# Antibody substitutions at a basic surface of a helix-turn-helix regulator

Arginines, histidines and small polar residues make a demanding binding site, because any such group that a partner buries gives up water and needs a hydrogen bond or countercharge in return. This was the problem posed by a helix-turn-helix transcriptional regulator from Oenococcus, whose sequence here may represent a single domain. The binder was an antibody Fv. All complexes were modelled, and all outcomes are predictions rather than measurements.

Target sequence: MSETYERAFQTATFENRVTSARNLRGWSIQDLAEKVAQSRGKDRLSINYIRSVISGHAHGRAYEETLEAIKQVLGI

Starting Fv: VH: QVQLKESGPGLVAPSQSLSITCTVSGFSLKYYWINWVRQPPEKGLEWLGMIMPNGNTFYNSALKSRLSITKDNSKSQVFLKMNSLQTDDTARYYCAMVDPETLSGYWGQGTLVTVSA VL: NIMMTQSPSSLAVSAGEKVTMSCKSSQSLQVDENGLQLLAWYQQKPGQSPKLLIYWASTRASGVPDRFTGSGSGTDFTLTINSVQTEDLAVYYCHQADFIKTFGGGTKLEIK

This is the structural model for those sequences.
Amino acid sequence: MSETYERAFQTATFENRVTSARNLRGWSIQDLAEKVAQSRGKDRLSINYIRSVISGHAHGRAYEETLEAIKQVLGI
Amino acid sequence: QVQLKESGPGLVAPSQSLSITCTVSGFSLKYYWINWVRQPPEKGLEWLGMIMPNGNTFYNSALKSRLSITKDNSKSQVFLKMNSLQTDDTARYYCAMVDPETLSGYWGQGTLVTVSA
Amino acid sequence: NIMMTQSPSSLAVSAGEKVTMSCKSSQSLQVDENGLQLLAWYQQKPGQSPKLLIYWASTRASGVPDRFTGSGSGTDFTLTINSVQTEDLAVYYCHQADFIKTFGGGTKLEIK
């Protein structure tokens, strides 16, 4: 299995879990971003940054912390 | 202060290999993607490849057979190797990083590599 | 590789004028149902390294003036400079930022 295919598969699986959990709560992506910011003690986080974390296109010092905050806030 | 600095050979003969080192400071390679980009004189930007924190790499499909990107986290260095150079590989070679949380982009000054007999 | 086509290849305007330039991709740059647009704009002034202007199609990078506005989605994107300043003389590149990345050919902006 190519590196690109494996990454796409793992990303799609996580994105589906986020979408399902968010929909069960009636949350928009903006609602999720606000709750993730609160969980991280931030005033705000960009919706596109949150999207990038969900889609596997983010990185950096805070990436793991943000990924964990998304999981905690959604109960996944 | 985040900085990236490329160091390369300057002049290389055709058919030889290119090795360039990107030395970074102000951040750790264990967290950030590092991209390689080149620019021939008076021409546009061409993305070459990227290395991720876990060591996974992605390459420009047109150049993939000739490229290798590796790194040494402890030395804060990323390495670009390109085989089978031709004169049209003459370019300024850059390493670069974007921090997606702060939206701060960082580029080295680039190093000129001339491929000439 | 996704192909990125920029137009026009060059243009010249007077300071204070509004400039619009186009970037089109051979495939949609929207990532899945979340709506993320993997399109960036870079500015390269003569003799300098490229500078990030816009990320995710419409989000300004740190320190970038309000006169720079990115818009568009899918395959069609636009960079607008609301009131061009003399220091905006540069080549502007669009860049698709998936895992395998691509730059457009550039739009050269000159100030009359």

The prefixes H: and L: mark the antibody's heavy and light chains, and unprefixed residues belong to the target. Numbering is sequential along each chain and follows no antibody scheme. Each step was made on, and compared with, the best design so far, called the reference.

Initially, CDR-H1, CDR-H3 and parts of the light chain surrounded the target loop from His57 to Arg61. CDR-L1 and CDR-L2 lay against the helix carrying Asn48, Tyr49, Arg51 and Ser52, and H:Glu101 formed a salt bridge with Arg40.

## The histidine loop and its flanks

Step 1 combined L:L36I and L:D98E. L:Leu36 had packed against Asn48, Arg51 and Ser52, while L:Asp98 hydrogen-bonded to His57. The variant underperformed in silico. Both new residues kept those contacts, but H:Tyr32 lost its hold on Arg61 and L:Glu33 its hydrogen bond to Thr19. Earlier branching or a longer acid may have shifted the fit elsewhere.

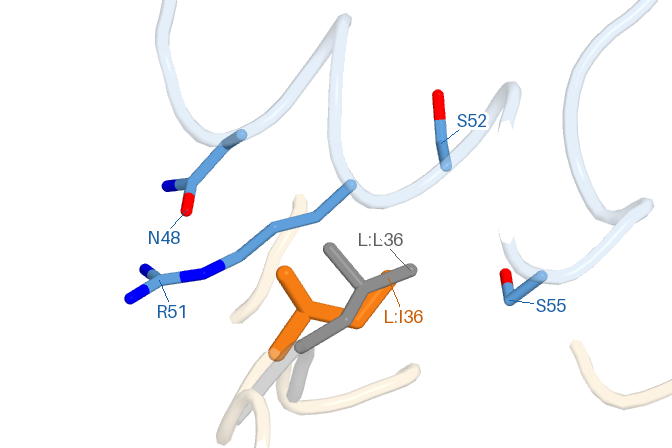
L:L36I beside Asn48, Arg51, Ser52 and Ser55, with the old side chain gray, the new one orange and target residues blue. Only one of the repeated predictions is pictured each time, with dashes for its possible hydrogen bonds; the text follows the consensus of the predictions, so the two can differ.

Step 2 introduced H:P100E and L:N34W. The proline had rested on Tyr49, Ala58 and His59, and the asparagine lay against Arg51, bonding to it through its own backbone. Predicted affinity decreased sharply. H:Glu100 retained only Tyr49, and L:Trp34 packed on Ile29 and Arg51 without the hydrogen bond. H:Tyr32, H:Trp33 and H:Val98 also lost contacts with the target loop, suggesting that a flexible, charged side chain filled the proline's niche poorly, although the tryptophan may have contributed.

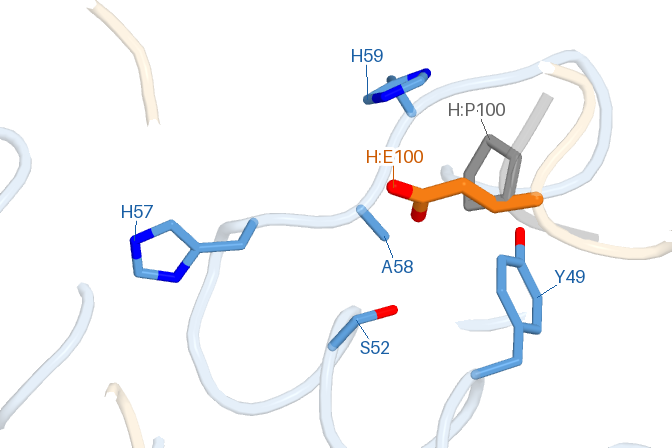
H:P100E with Tyr49, Ser52, His57, Ala58 and His59.

In step 3, H:Y31K accompanied H:F58H. H:Tyr31 had packed on Gly60 and Arg61, with a main-chain hydrogen bond to Gly60, whereas H:Phe58 only grazed Thr4. The modelled interface deteriorated severely, and no reliable binding geometry emerged. Lysine would remove an aromatic face and put positive charge near Arg61, a plausible but unisolated cause.

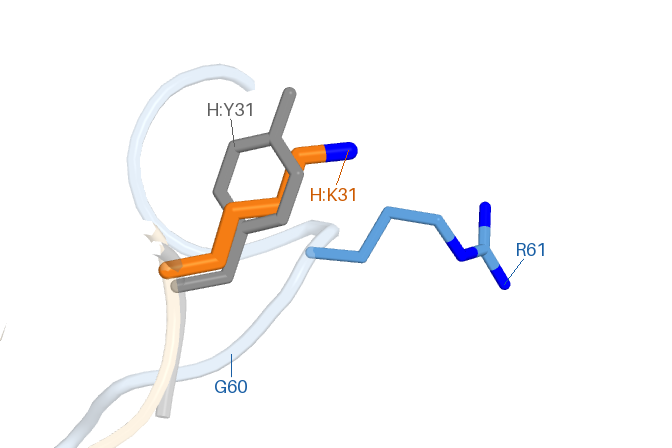
H:Y31K overlaid on the earlier design's pose, beside Gly60 and Arg61.

Step 4 made H:M52R and H:N54D in CDR-H2. The methionine had only brushed Arg7, and the asparagine had no consistent target contact. This pair outperformed the starting design in silico and became the reference. H:Asp54 formed a salt bridge with Arg7, the likeliest benefit, since H:Arg52 brought a like charge near that same residue. Their separate effects were not tested. Farther away, L:Asn34 gained a hydrogen bond to the Arg51 backbone, L:Val31 moved from His57 to Ser55, and L:Glu33 released Thr19.

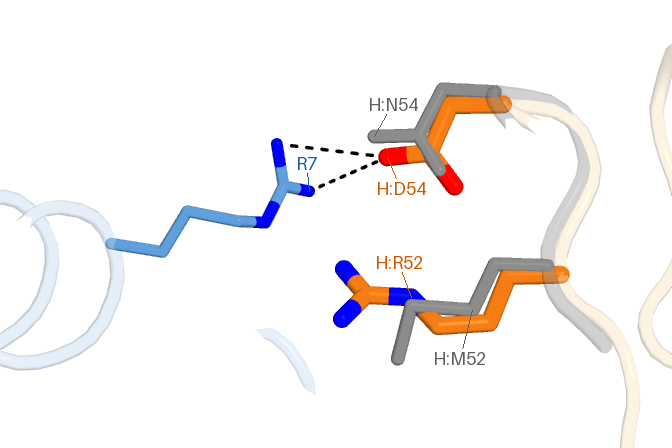
H:M52R and H:N54D beside Arg7.

Step 5 paired L:V31P, at the residue packing on Ser55, with L:D98G, at the hydrogen-bond partner of His57. Predicted affinity fell steeply, and the complex could not be modelled with confidence. Glycine would deprive His57 of a carboxylate and loosen CDR-L3, while proline might constrain CDR-L1. This step alone could not distinguish the two.

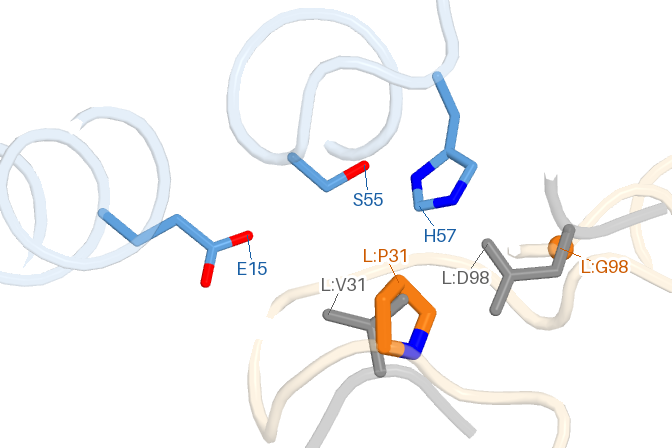
L:V31P and L:D98G laid onto the earlier pose, with Glu15, Ser55 and His57.

## The aromatic residues of CDR-H1 and the CDR-L1 surface

Step 6 applied H:Y31G and H:W33V. The tyrosine had covered Gly60 and Arg61, and the tryptophan packed on His57 and His59, its backbone bonding to the latter. The variant underperformed by a wide margin in silico and had no dependable pose. Although main-chain hydrogen bonds remained chemically possible, removing both aromatic side chains probably left too little surface to hold the target loop.

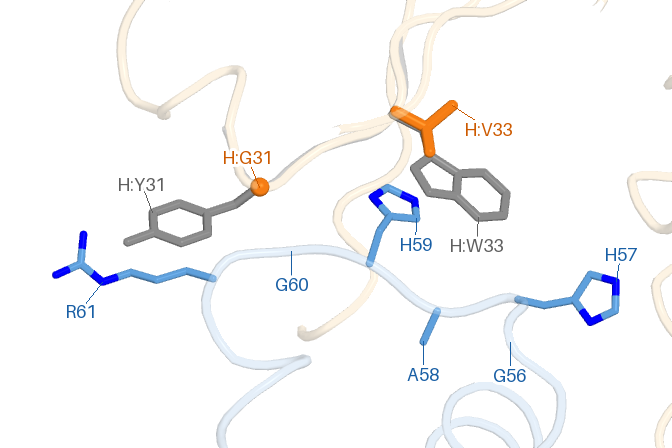
H:W33V and H:Y31G superposed on the earlier pose, along the target segment from Gly56 to Arg61.

Step 7 tested H:W33H with L:L36K, replacing the indole against both histidines and the leucine against Asn48, Arg51 and Ser52. These substitutions were predicted to diminish binding greatly, and no credible arrangement was found. Histidine offers a smaller, more polar ring than tryptophan, and lysine would sit near the positive Arg51. Either could have been responsible.

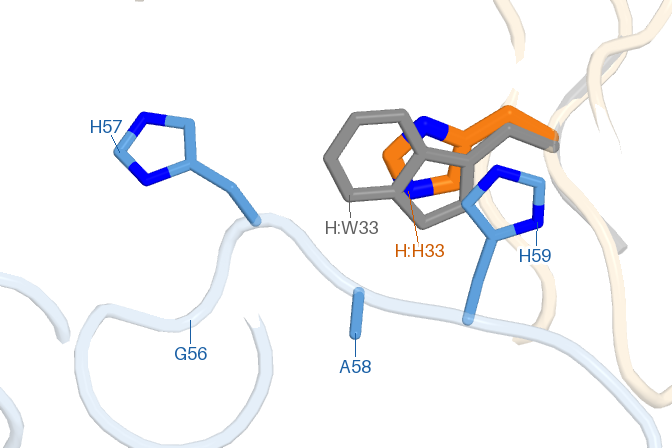
H:W33H placed in the earlier pose, next to Gly56, His57, Ala58 and His59.

In step 8, L:G35D and L:L38P altered a glycine at the edge of Arg51 and a leucine packed on His57. The modelled interface deteriorated drastically, leaving the binding mode uncertain. An acid near Arg51 might seem complementary, but glycine permits backbone angles that aspartate adopts less readily. Proline also removes a backbone amide hydrogen, so either substitution may have distorted CDR-L1.

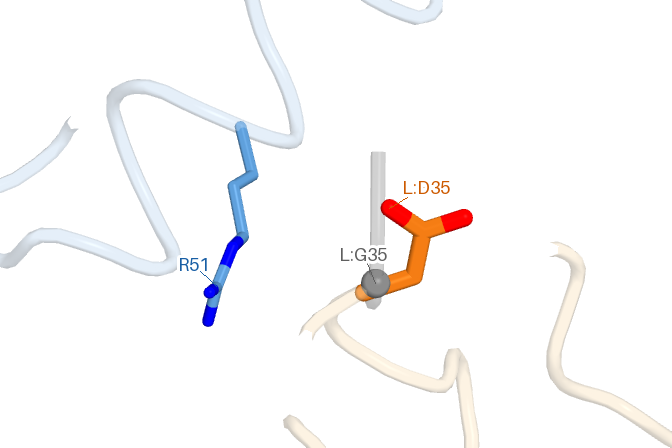
L:G35D overlaid on the earlier pose, beside Arg51.

Step 9 combined H:V98T with L:L38N. H:Val98 had bonded to His59 through its backbone, and L:Leu38 lay against His57. Predicted affinity decreased markedly. Threonine preserved the bond, but L:Asn38 scarcely reached His57. CDR-L1 rearranged: L:Asn34 lost its hydrogen bonds with Arg51, L:Val31 returned to His57, and L:Glu33 made a backbone bond to Glu15, which also had the like-charged L:Asp32 nearby. Loss of the leucine's nonpolar packing was a reasonable explanation, though threonine could have disturbed the antibody internally.

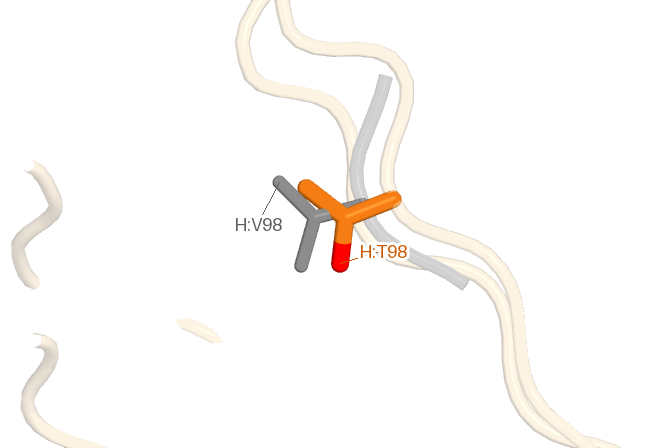
H:V98T, with no target residue near enough to be drawn.

Step 10 introduced L:N34Y and L:G35F where the asparagine had packed and hydrogen-bonded with Arg51 and the glycine had just touched it. The variant substantially underperformed in silico. L:Tyr34 bonded to Thr19, packed on Ile29, Arg51 and Ile54, and kept its own backbone bond to Arg51, while L:Phe35 found no lasting partner. Despite further new contacts elsewhere, the bonds from L:Asn34 and H:Tyr32 to the target backbone were gone. Added bulk may have strained this turn, outweighing the extra packing.

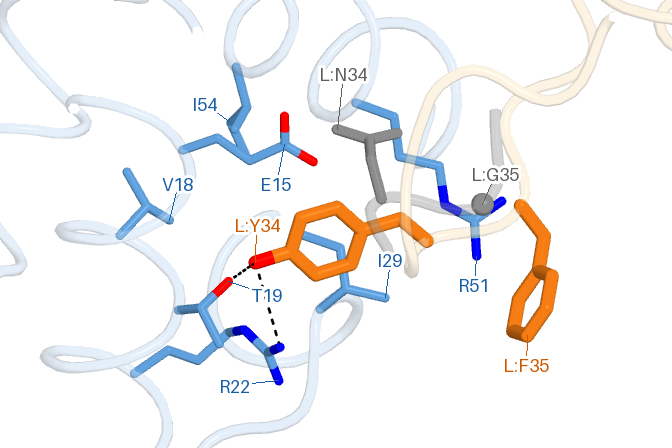
L:N34Y and L:G35F among Glu15, Val18, Thr19, Arg22, Ile29, Arg51 and Ile54.

Step 11 joined H:Y31N, at the ring covering Gly60 and Arg61, to L:L38K, at the leucine contacting His57. A large decrease in affinity was predicted, with no trustworthy pose. Lysine, glycine and asparagine at H:31 had now all accompanied this result, pointing to loss of the ring more than to charge. Each came with another substitution, however, and here a lysine beside His57 was also suspect.

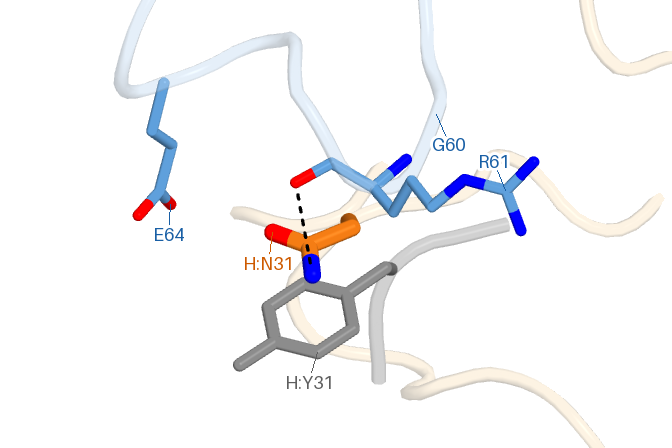
H:Y31N with Gly60, Arg61 and Glu64.

Step 12 made H:Y32F and H:P100I. The tyrosine had packed on Gly60 and Arg61 and bonded to the Arg61 backbone, while the proline contacted Tyr49, Ala58 and His59. The modelled interface deteriorated greatly. Isoleucine kept the proline's partners, but H:Phe32, lacking a hydroxyl, packed on His59 and Gly60 without the bond. H:Glu101 traded its Arg40 salt bridge for contacts with Tyr49, Gly60 and Arg61, and H:Trp33 and L:Asn34 each lost a hydrogen bond. Proline's rigidity may have helped to position CDR-H3, although the missing hydroxyl could matter as much.

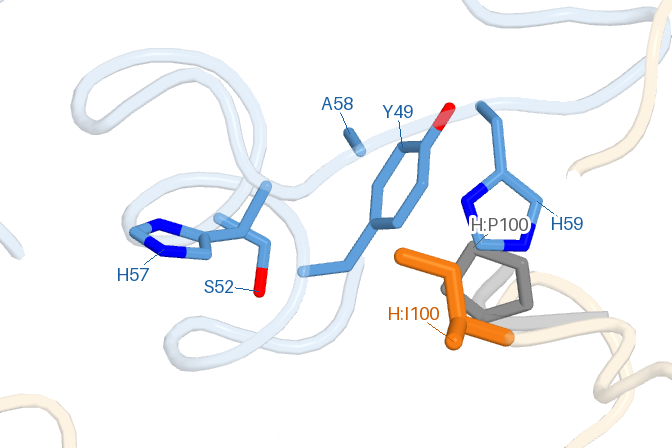
H:P100I beside Tyr49, Ser52, His57, Ala58 and His59.

## The light-chain rim and the neighbouring histidines

Step 13 combined L:D32N and L:T59D. L:Asp32 had no stable contact in the reference, and L:Thr59 hydrogen-bonded to Asn48. Predicted affinity increased, and both substitutions were carried forward in the new reference. L:Asp59 bonded to Ser46 and Asn48 and packed against the latter. A short carboxylate suits these neighbouring donors near the start of a helix, making it the likelier contributor. L:Asn32 made no persistent contact, though removing a charge near Glu15 may also have helped.

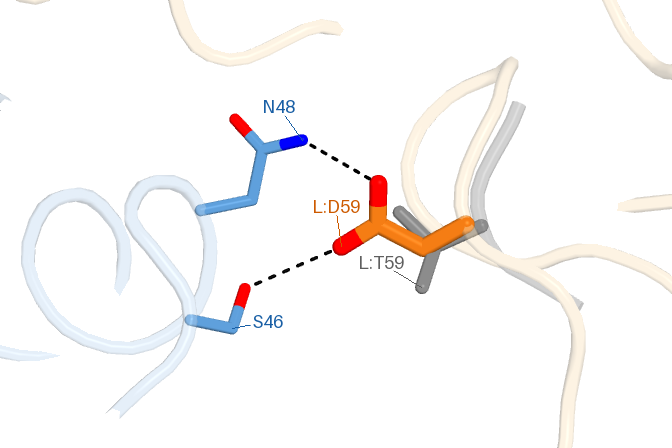
L:T59D with Ser46 and Asn48.

Step 14 tested H:W33Y and L:L38Q, replacing the tryptophan that spanned His57 and His59 and the leucine on His57. The pair was predicted to diminish binding strongly. H:Tyr33 packed on His59 alone and lacked the backbone bond. L:Gln38 both packed on and bonded to His57, and L:Asn32 reached Glu15, but L:Asn34 lost its bond to the Arg51 backbone. As with valine and histidine, the smaller side chain probably could not replace the indole, and new polar contacts did not compensate.

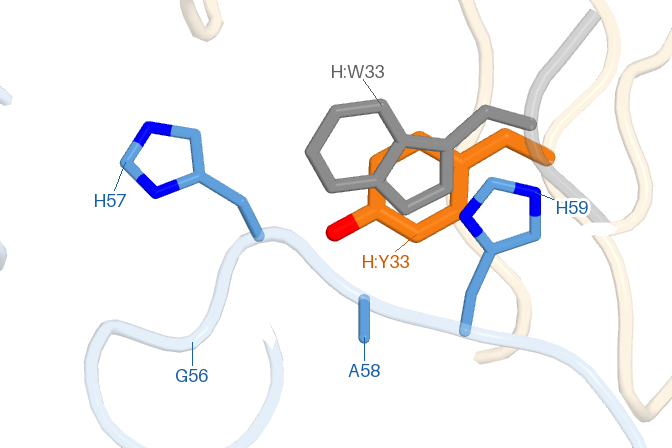
H:W33Y beside Gly56, His57, Ala58 and His59.

Step 15 revisited L:V31P, now with L:E33G. In this reference the valine only skimmed Glu15, Ser55 and His57, and the glutamate had no regular partner. Predicted affinity was essentially unchanged, so the reference was retained. L:Pro31 packed on His57, L:Gly33 remained unengaged, and L:Asn32 bonded to Glu15. Tolerance of proline here implicated L:D98G in step 5, although the backgrounds differed.

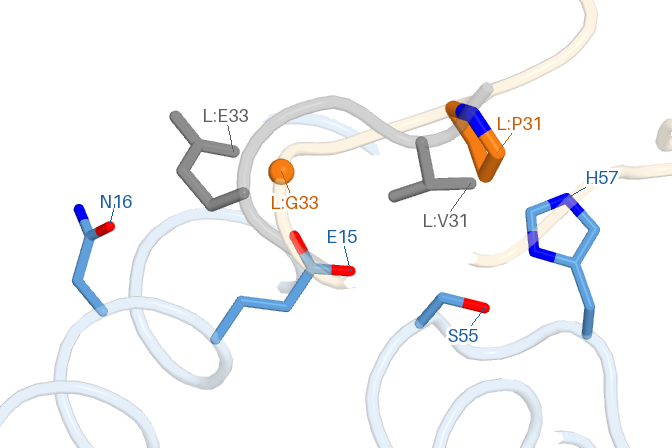
L:V31P and L:E33G with Glu15, Asn16, Ser55 and His57.

Step 16 introduced L:E33N and L:A97L, changing the unengaged glutamate and an alanine in marginal contact with His57. The variant performed comparably in silico and was not adopted. L:Asn33 grazed Thr19, and L:Leu97 still made only slight contact with His57. Both positions appeared peripheral. L:Trp56 lost its packing on Tyr49 and L:Asp59 its bond to Ser46, and the contacts did not explain why this had no evident cost.

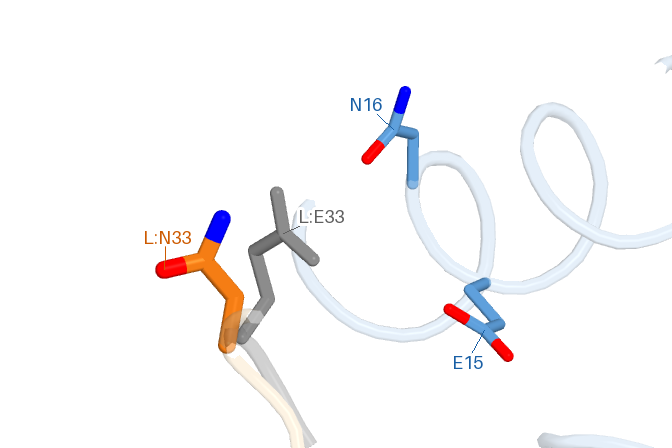
L:E33N near Glu15 and Asn16.

Step 17 paired L:S58G with L:D59Y. The serine had lightly touched Asn48, while the aspartate packed on it and bonded to both Ser46 and Asn48. Predicted affinity decreased. L:Gly58 lost contact, and L:Tyr59 packed on Asn48 without either hydrogen bond. This patch seemed to prefer a short polar partner, though added flexibility from glycine could have played a part.

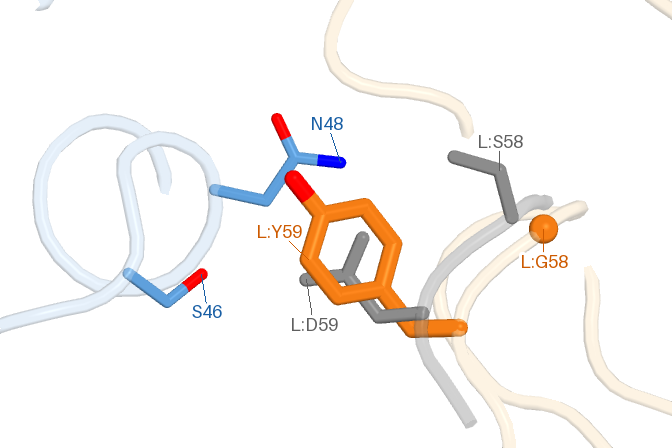
L:D59Y and L:S58G beside Ser46 and Asn48.

## The resulting interface

The best design came from step 13 and carried H:M52R, H:N54D, L:D32N and L:T59D. It outperformed the starting Fv in silico, and its interface was modelled with confidence.

Final Fv: VH: QVQLKESGPGLVAPSQSLSITCTVSGFSLKYYWINWVRQPPEKGLEWLGMIRPDGNTFYNSALKSRLSITKDNSKSQVFLKMNSLQTDDTARYYCAMVDPETLSGYWGQGTLVTVSA VL: NIMMTQSPSSLAVSAGEKVTMSCKSSQSLQVNENGLQLLAWYQQKPGQSPKLLIYWASDRASGVPDRFTGSGSGTDFTLTINSVQTEDLAVYYCHQADFIKTFGGGTKLEIK

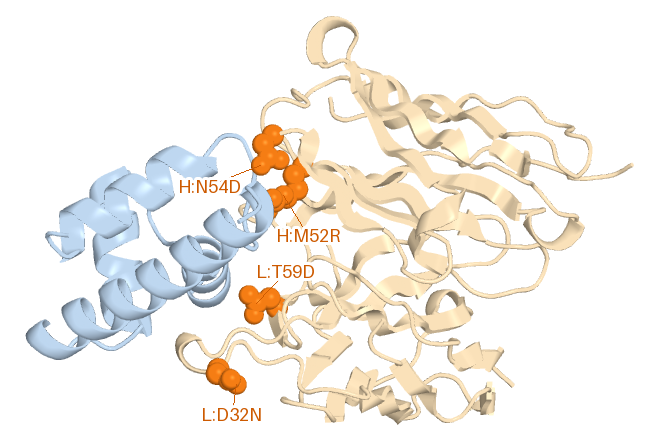
The whole final complex, with the target pale blue, the binder pale orange and side chains that differ from the start as orange spheres.

Because substitutions were always paired, preferences at single positions remain inferences. The predictions favored a closely fitted core around the His57 to Arg61 loop: aromatic H:Tyr31, hydroxyl-bearing H:Tyr32, the broad indole of H:Trp33, rigid H:Pro100 and the backbone bond of H:Val98. His57 was best served by nonpolar L:Leu38 and L:Phe99 together with the short acid L:Asp98. Along the adjacent helix, the favored designs kept compact L:Asn34 and L:Gly35 at Arg51, with L:Leu36 and L:Trp56 supplying packing.

Around that core, the predictions favored carboxylates facing specific donors: H:Asp54 at Arg7, H:Glu101 at Arg40, and L:Asp59 at Ser46 and Asn48. L:31, L:33 and L:97 tolerated some variation. The changes to avoid, on these models, were shrinking the CDR-H1 aromatics, replacing H:Pro100 or L:Leu38, putting lysine against this basic surface, and crowding the CDR-L1 turn with large rings.